# Substitutions in a minibinder designed against BetI

The target was the transcriptional regulator BetI from Roseobacteraceae.

Target sequence: MTDPDSAILDAAVRIFVRYGMRRATMADIAEEAGLSRQTLYDRFGGKDGIVVASIRHLGDVTCDRVQAGWTEAPGLAARLDIYFRIAVLEVFDMLQASPDADDVLAGQGPAAQQAARDAERRKRAMIADMLRETVPDLPPDVPNRDEIAGFVTSAAAQAKYSMTDRADLTIFLATLKAATLALTRTAL

Starting binder sequence: MSRSLSSSQWPAIAKMVEDQATALLDNDDDDDNDEQIRVARTLLDLLIRHGADTPAVRRAKRRLR

The two are predicted to dock like this:
Amino acid sequence: MTDPDSAILDAAVRIFVRYGMRRATMADIAEEAGLSRQTLYDRFGGKDGIVVASIRHLGDVTCDRVQAGWTEAPGLAARLDIYFRIAVLEVFDMLQASPDADDVLAGQGPAAQQAARDAERRKRAMIADMLRETVPDLPPDVPNRDEIAGFVTSAAAQAKYSMTDRADLTIFLATLKAATLALTRTAL
Amino acid sequence: MSRSLSSSQWPAIAKMVEDQATALLDNDDDDDNDEQIRVARTLLDLLIRHGADTPAVRRAKRRLR
């Protein structure tokens, strides 16, 4: 919370969850952040700008929290559990809490979609780096660490947005973890 | 890597791979899909090597060629 925009974007995310991205207004965000509407316009250029900034901010905070959690978890299995909890289950819970879940995800423009893709690429890179640390000796007959990272992050992201039952999502993530351990030949 | 649970890791992994293969084949975009298919095929081969050669595994392998 050392970046002044972080507090504003935290407020924006709370408003987007409460009202949905479509219904949320710059006035709602300004009130929540304790700022004038004009200050938000000057900083973010309007609602579309703060939506894009909020998506990027959430991605950054998520990755920072995952990496912080990994400092006490030296092995691949424990690190995957932390990633799935923070980057998948918590985000799933946030999406389910929105009164208009369709409105949160639907109708976002190209800049917002690009920000979401950039956040997913950052997660893939973070997982690939983690695999380099936790799986120093990858078997030669399996896909490389970047390919495995792509499979893991893509499957988890797809499930997060497509599934409606938290218990089913939890089972899916446990299965994905087992598949990743099998690919890397890491004991559970 | 062989661990036994009541609902079993291996059949669940096979079903997950089959579902992901369906999503990948429906989205015929670029090299990222080829990478994901390669990972999926490797998982199916691992399943067969560890004795999980089931109709579900064979069905998924046929879909991925």

All structures and outcomes here were predicted by computer, and none was measured.

## Design 1: Leucine in place of Met16

Met16, on the binder's first helix, lay against the target's Phe151, Phe172, Thr175 and Leu176. With leucine there, the design ranked higher than the start, and the substitution was carried forward.

Leucine touched the same residues, so it may simply have filled this largely hydrophobic patch with a less flexible side chain. Elsewhere, binder Gln20 reached target Phe151 and binder Leu46 reached target Thr186, while the binder's Ile13, Thr42 and Arg49 parted from the target's Thr175, Val142 and Asp141, respectively.

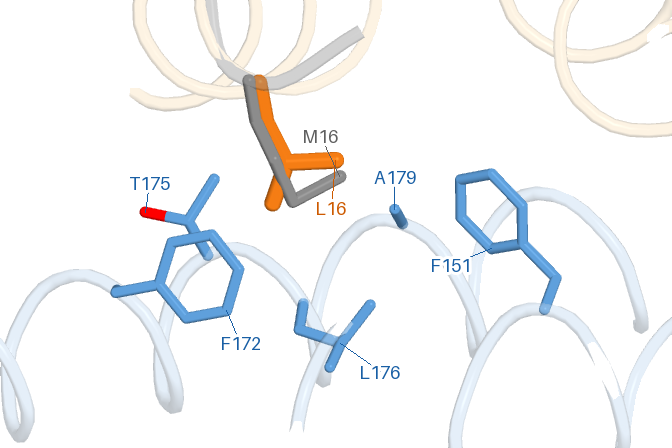
Leucine (orange) in place of Met16 (gray), with target residues Phe151, Phe172, Thr175, Leu176 and Ala179 in blue. In every panel, a dashed line is a polar contact in that particular model; only those that persist from model to model count as bonds in the text.

## Design 2: Asparagine in place of Leu43

On the binder's second helix, Leu43 rested on the target's Phe151, Ala179 and Leu183. The asparagine design ranked far lower than the best design so far, and leucine stayed.

The variant could not be placed on the target with confidence, so there were no new contacts to interpret. A short polar amide was probably a poor match for nonpolar side chains that offered it no hydrogen bonds.

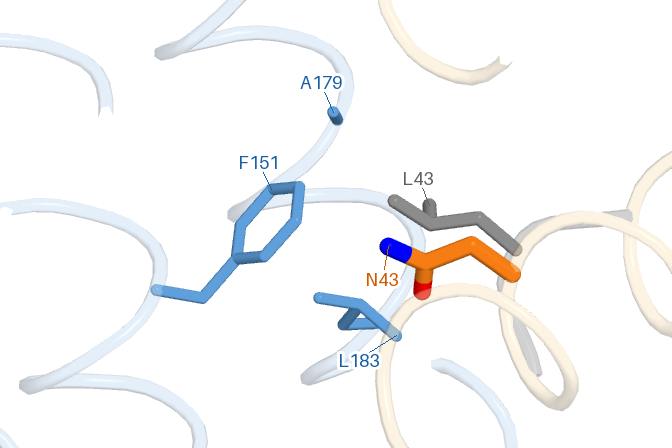
Asparagine in place of Leu43, overlaid on the earlier design's pose, with target Phe151, Ala179 and Leu183.

## Design 3: Histidine in place of Gln36

Gln36, on the binder's second helix, leaned on target Phe151 and hydrogen-bonded to its backbone. Histidine ranked higher than the best design so far and was kept alongside Leu16.

The hydrogen bond disappeared, but the ring lay across the target's Gly150, Phe151 and Ser154. Glycine leaves a flat spot on a helix, and covering it with a planar ring may have outweighed the lost bond. Binder Thr42 regained target Val142, and binder Arg49 regained its salt bridge to target Asp141 while nearing target Arg185. Binder Leu46 left target Thr186.

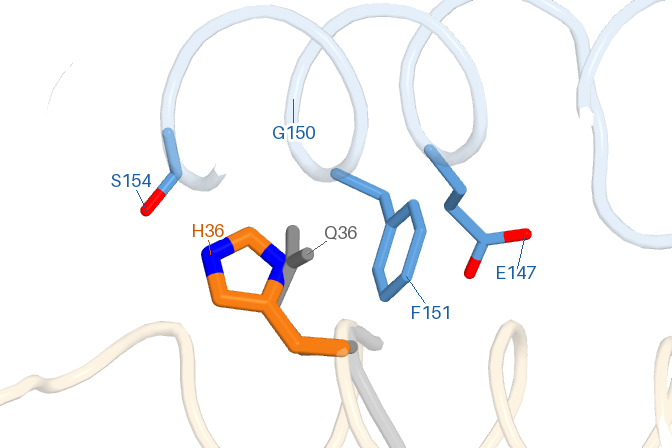
Histidine in place of Gln36, with target Glu147, Gly150, Phe151 and Ser154.

## Design 4: Aspartate in place of Thr42

Thr42, on the binder's second helix, touched Val142 and Pro143 in a target loop and Leu183 in a target helix. Aspartate ranked lower than the best design so far and was dropped.

Of those partners it retained only Pro143, and binder Leu43 also came away from target Phe151. Threonine's methyl group likely suited this greasy corner better than a carboxylate, which is costly to remove from water.

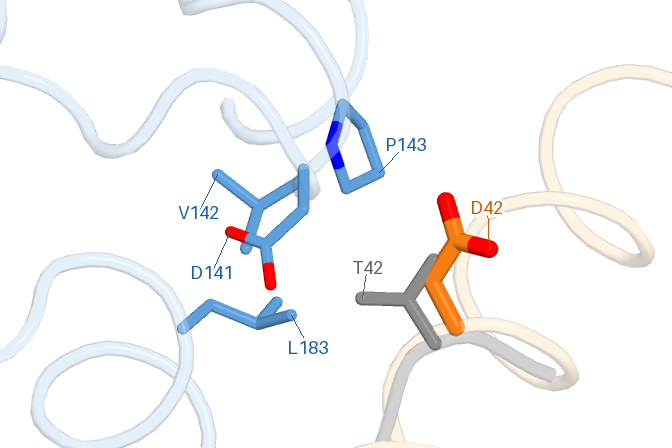
Aspartate in place of Thr42, with target Asp141, Val142, Pro143 and Leu183.

## Design 5: Isoleucine in place of Ala40

Ala40, on the binder's second helix, only grazed target Phe151. With isoleucine, the design ranked about level with the best design so far, so alanine remained.

The larger side chain made fuller contact with that ring, but salt bridges from binder Asp32 to target Arg124 and from binder Arg49 to target Asp141 were lost. Either the changes offset each other or the added contact was worth little.

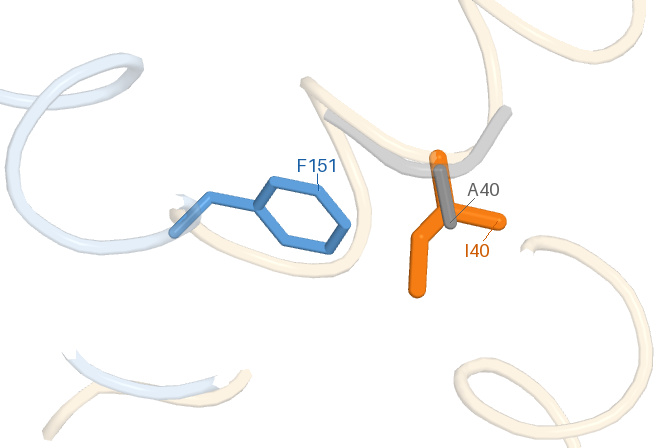
Isoleucine in place of Ala40, beside target Phe151.

## Design 6: Asparagine in place of Arg49

Arg49, on the binder's second helix, formed a salt bridge with target Asp141 but also sat near the positive charge of target Arg185. Asparagine left the ranking essentially unchanged and was not adopted.

It made no lasting contact with the target, while binder Val39 picked up target Leu183. Removing an attraction and a repulsion together may have had little net effect.

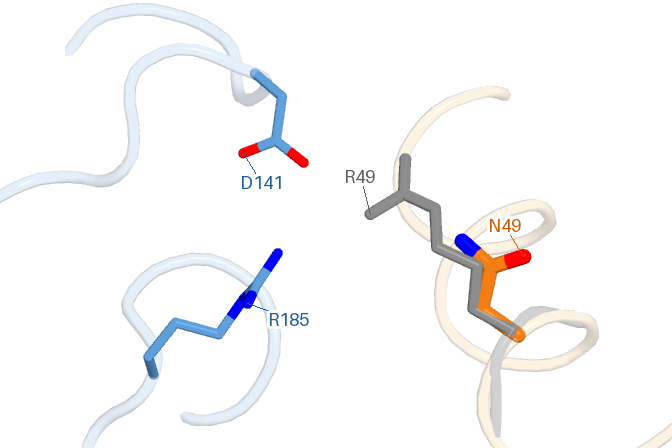
Asparagine in place of Arg49, with target Asp141 and Arg185.

## Design 7: Isoleucine in place of Ala23

Ala23, on the binder's first helix, scarcely reached target Gln158. The isoleucine design ranked higher and became the best design so far, now carrying Leu16, Ile23 and His36.

Isoleucine settled against that glutamine with no contact changes elsewhere. Although glutamine has a polar tip, its methylene groups offer a surface for hydrophobic contact, and the larger side chain plausibly closed a gap.

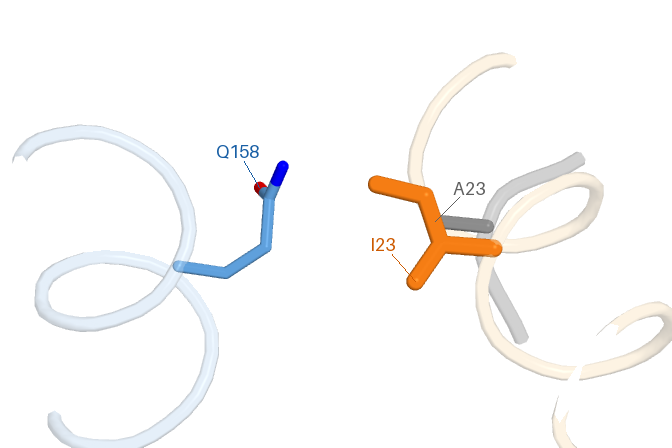
Isoleucine in place of Ala23, beside target Gln158.

## Design 8: Methionine in place of Leu43

Binder Leu43 still sat among the target's Phe151, Ala179 and Leu183. With methionine, the design ranked far lower than the best design so far and was set aside.

Methionine touched the same residues, so the contacts did not explain the drop. Taken with the asparagine result, it suggested that the site favored leucine's compact, branched shape as well as its hydrophobicity.

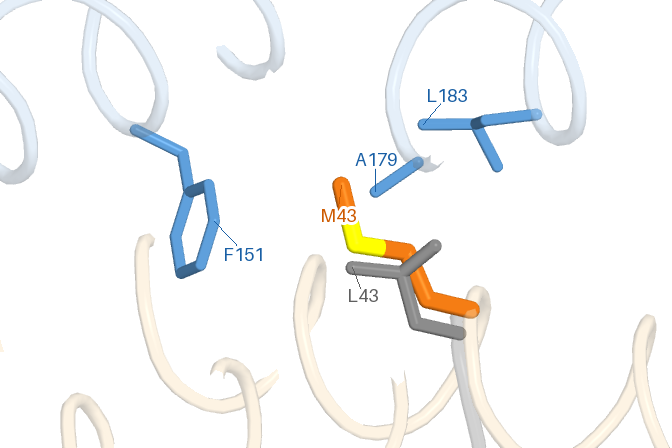
Methionine in place of Leu43, with target Phe151, Ala179 and Leu183.

## Design 9: Proline in place of Leu46

Leu46, a turn further along the binder's second helix, covered the target's Ala182 and Leu183. Proline ranked far lower than the best design so far, and leucine was retained.

Proline had no stable contact with the target, and the salt bridge from binder Arg49 to target Asp141 also went. Lacking a backbone amide hydrogen, proline probably disturbed the helix as well as removing a hydrophobic contact, though this design could not separate the two effects.

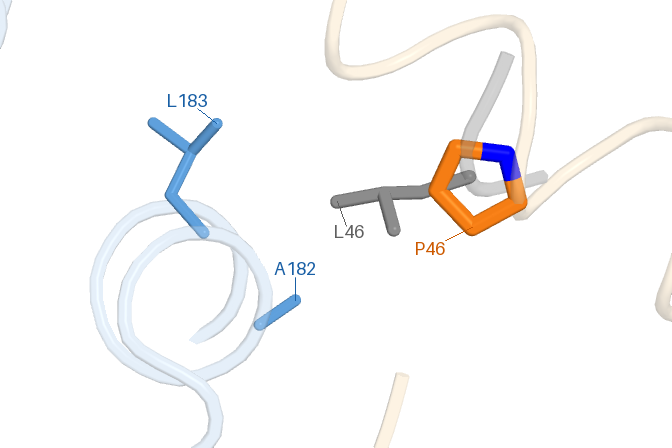
Proline in place of Leu46, with target Ala182 and Leu183.

## Design 10: Alanine in place of Val39

Val39, on the binder's second helix, nestled among the target's Pro143, Glu147 and Phe151. Trimming it to alanine gave a design that ranked far lower than the best design so far, so valine stayed.

Alanine reached only target Phe151. Binder Ala40 also came against that ring, while binder Thr42 lost target Leu183. The missing methyl groups likely left a hollow that these adjustments could not fill.

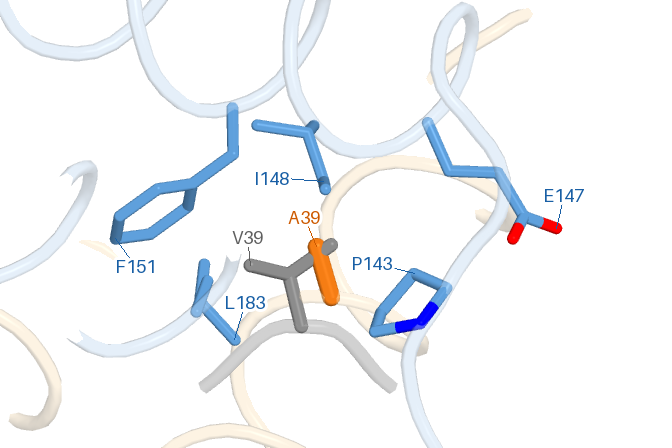
Alanine in place of Val39, with target Pro143, Glu147, Ile148, Phe151 and Leu183.

## Design 11: Tyrosine in place of Asp32

Asp32, in the loop between the binder's first and second helices, made a salt bridge with target Arg124. Tyrosine ranked lower than the best design so far and was not kept.

It lay against target Ser154 and hydrogen-bonded to it, but the salt bridge was gone. The charge pair was apparently worth more than the contacts that replaced it.

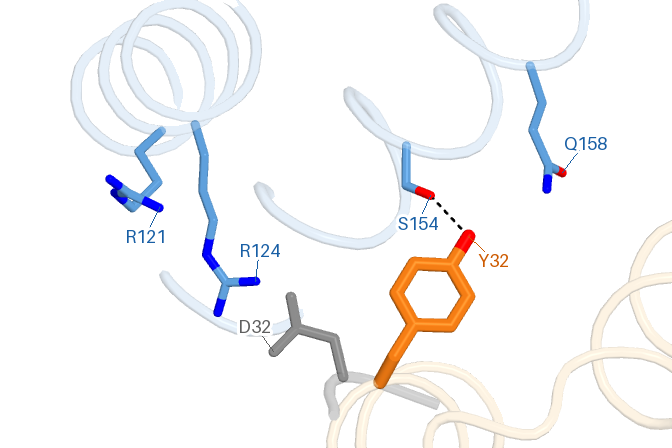
Tyrosine in place of Asp32, with target Arg121, Arg124, Ser154 and Gln158.

## Design 12: Isoleucine in place of Leu16

In the best design so far, binder Leu16 contacted the target's Phe172, Thr175 and Leu176. Its isomer isoleucine ranked far lower, and leucine held its place.

The partners were unchanged and offered no explanation. Isoleucine branches right beside the backbone, unlike methionine or leucine, and bulk there may have fitted the patch or the binder's own helix poorly.

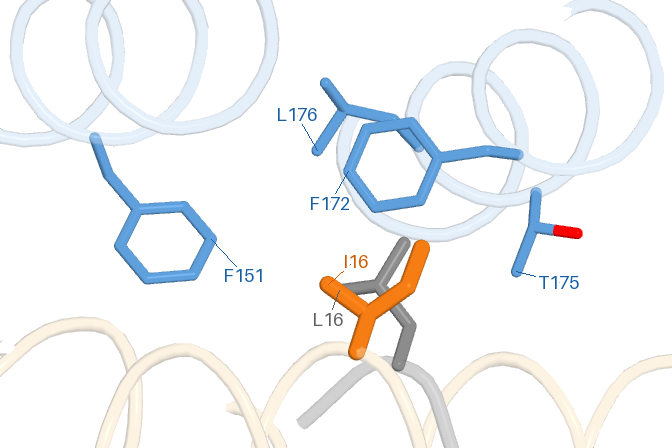
Isoleucine in place of Leu16, with target Phe151, Phe172, Thr175 and Leu176.

## Design 13: Glutamate in place of Arg49

Binder Arg49 still paired with target Asp141, close to target Arg185. Reversing its charge with glutamate gave about the same ranking as the best design so far, and arginine remained.

Glutamate found no consistent partner, even in target Arg185, and binder Val39 again gained target Leu183. With positive, neutral and negative residues all faring alike, this position seemed to contribute little.

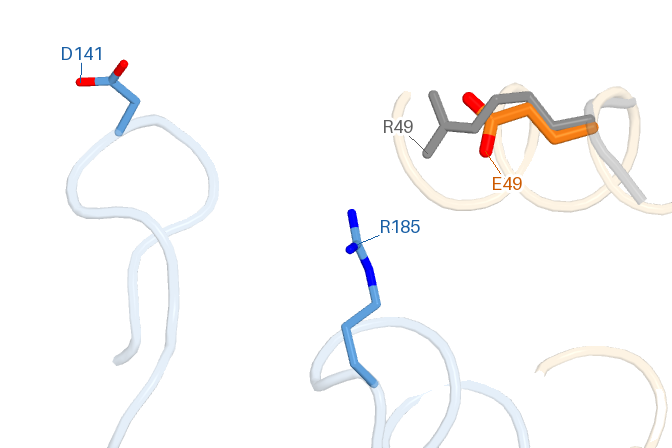
Glutamate in place of Arg49, with target Asp141 and Arg185.

## Design 14: Leucine in place of Ala40

Binder Ala40 had only glancing contact with target Phe151. The leucine design ranked roughly on a par with the best design so far and was not carried forward.

Leucine pressed against the ring, but the binder's Leu5, Val39 and Leu43 lost contact with the target's Ala182, Glu147 and Phe151, respectively. As with isoleucine, extra bulk here appeared to trade one contact for others.

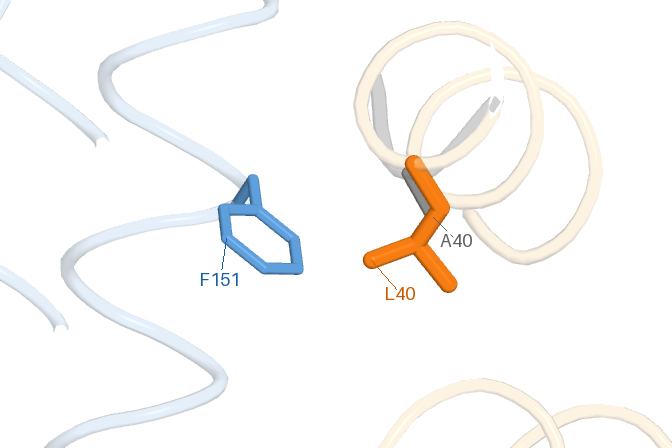
Leucine in place of Ala40, beside target Phe151.

## Design 15: Glutamine in place of Ile13

Ile13, on the binder's first helix, sat over the target's Ala178 and Ala179. With glutamine, the design ranked far lower than the best design so far and was discarded.

Glutamine left the alanines for target Thr175, and binder Arg49 lost its salt bridge to target Asp141. The small alanines presumably formed a shallow nonpolar seat that suited isoleucine much better than a flexible amide.

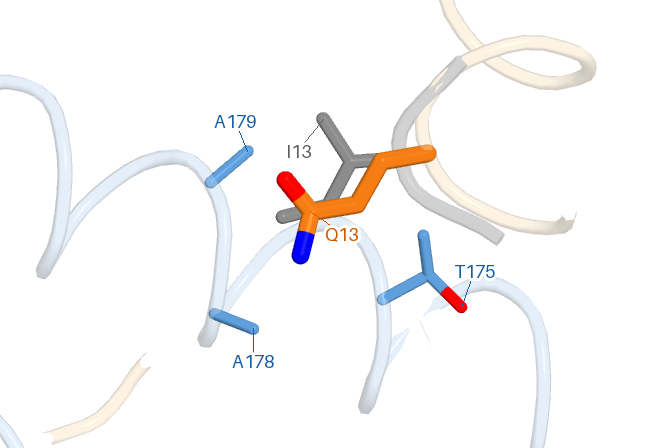
Glutamine in place of Ile13, with target Thr175, Ala178 and Ala179.

## Design 16: Proline in place of Asp28

Asp28, in the loop after the binder's first helix, had no persistent contact with the target. Proline ranked higher than the best design so far and was kept.

It made no regular target contact either, and the only other change was that binder Leu5 left target Ala182, so the contacts did not account for the gain. Proline may have stiffened the loop or eased repulsion within this aspartate-rich stretch.

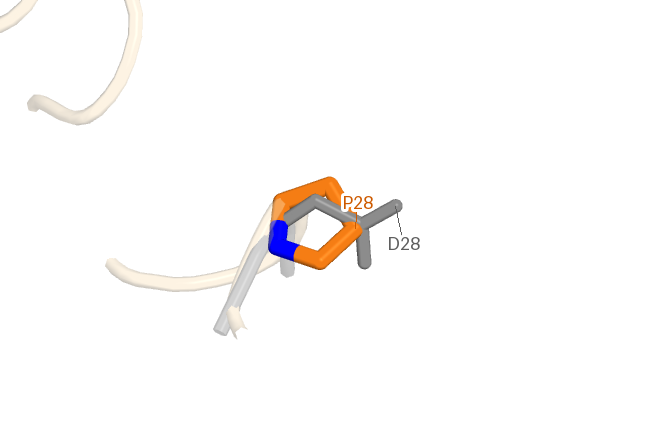
Proline in place of Asp28, with no target residue near enough to be drawn.

## The best design overall

Final binder sequence: MSRSLSSSQWPAIAKLVEDQATILLDNPDDDDNDEHIRVARTLLDLLIRHGADTPAVRRAKRRLR

Design 16 was the best overall, with leucine in place of Met16, isoleucine in place of Ala23, proline in place of Asp28 and histidine in place of Gln36. It ranked far higher than the start, and its interface was predicted with confidence.

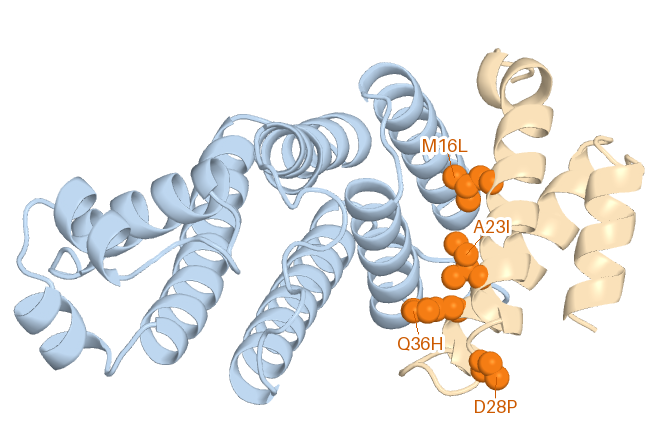
The final complex, with the target in pale blue, the binder in pale orange and side chains that differ from the start as orange spheres.

## What BetI wants from a binder

The predictions favored closely fitted nonpolar side chains on two binder helices. On the first, Ile13 covered the target's Ala178 and Ala179, Leu16 met its Phe172, Thr175 and Leu176, and Ile23 reached its Gln158. On the second, Val39, Thr42, Leu43 and Leu46 lined the target surface around Pro143, Phe151 and Leu183, while the flat ring of binder His36 covered target Gly150, Phe151 and Ser154.

Around this core, the predictions preferred aspartate to tyrosine at binder position 32, opposite target Arg124, and proline to aspartate at loop position 28. The binder's Glu35 and Arg38 formed salt bridges with the target's Arg124 and Glu147, respectively, but were never varied. Added bulk at binder position 40 and altered charge at 49 made little difference.

The changes to avoid in the binder, by these predictions, were amides at 13 and 43, a carboxylate at 42, a smaller side chain at 39 and proline within the helix at 46. Even isoleucine at 16 and methionine at 43 ranked far lower, so at both positions the predictions favored leucine in particular, and hydrophobicity alone was not enough.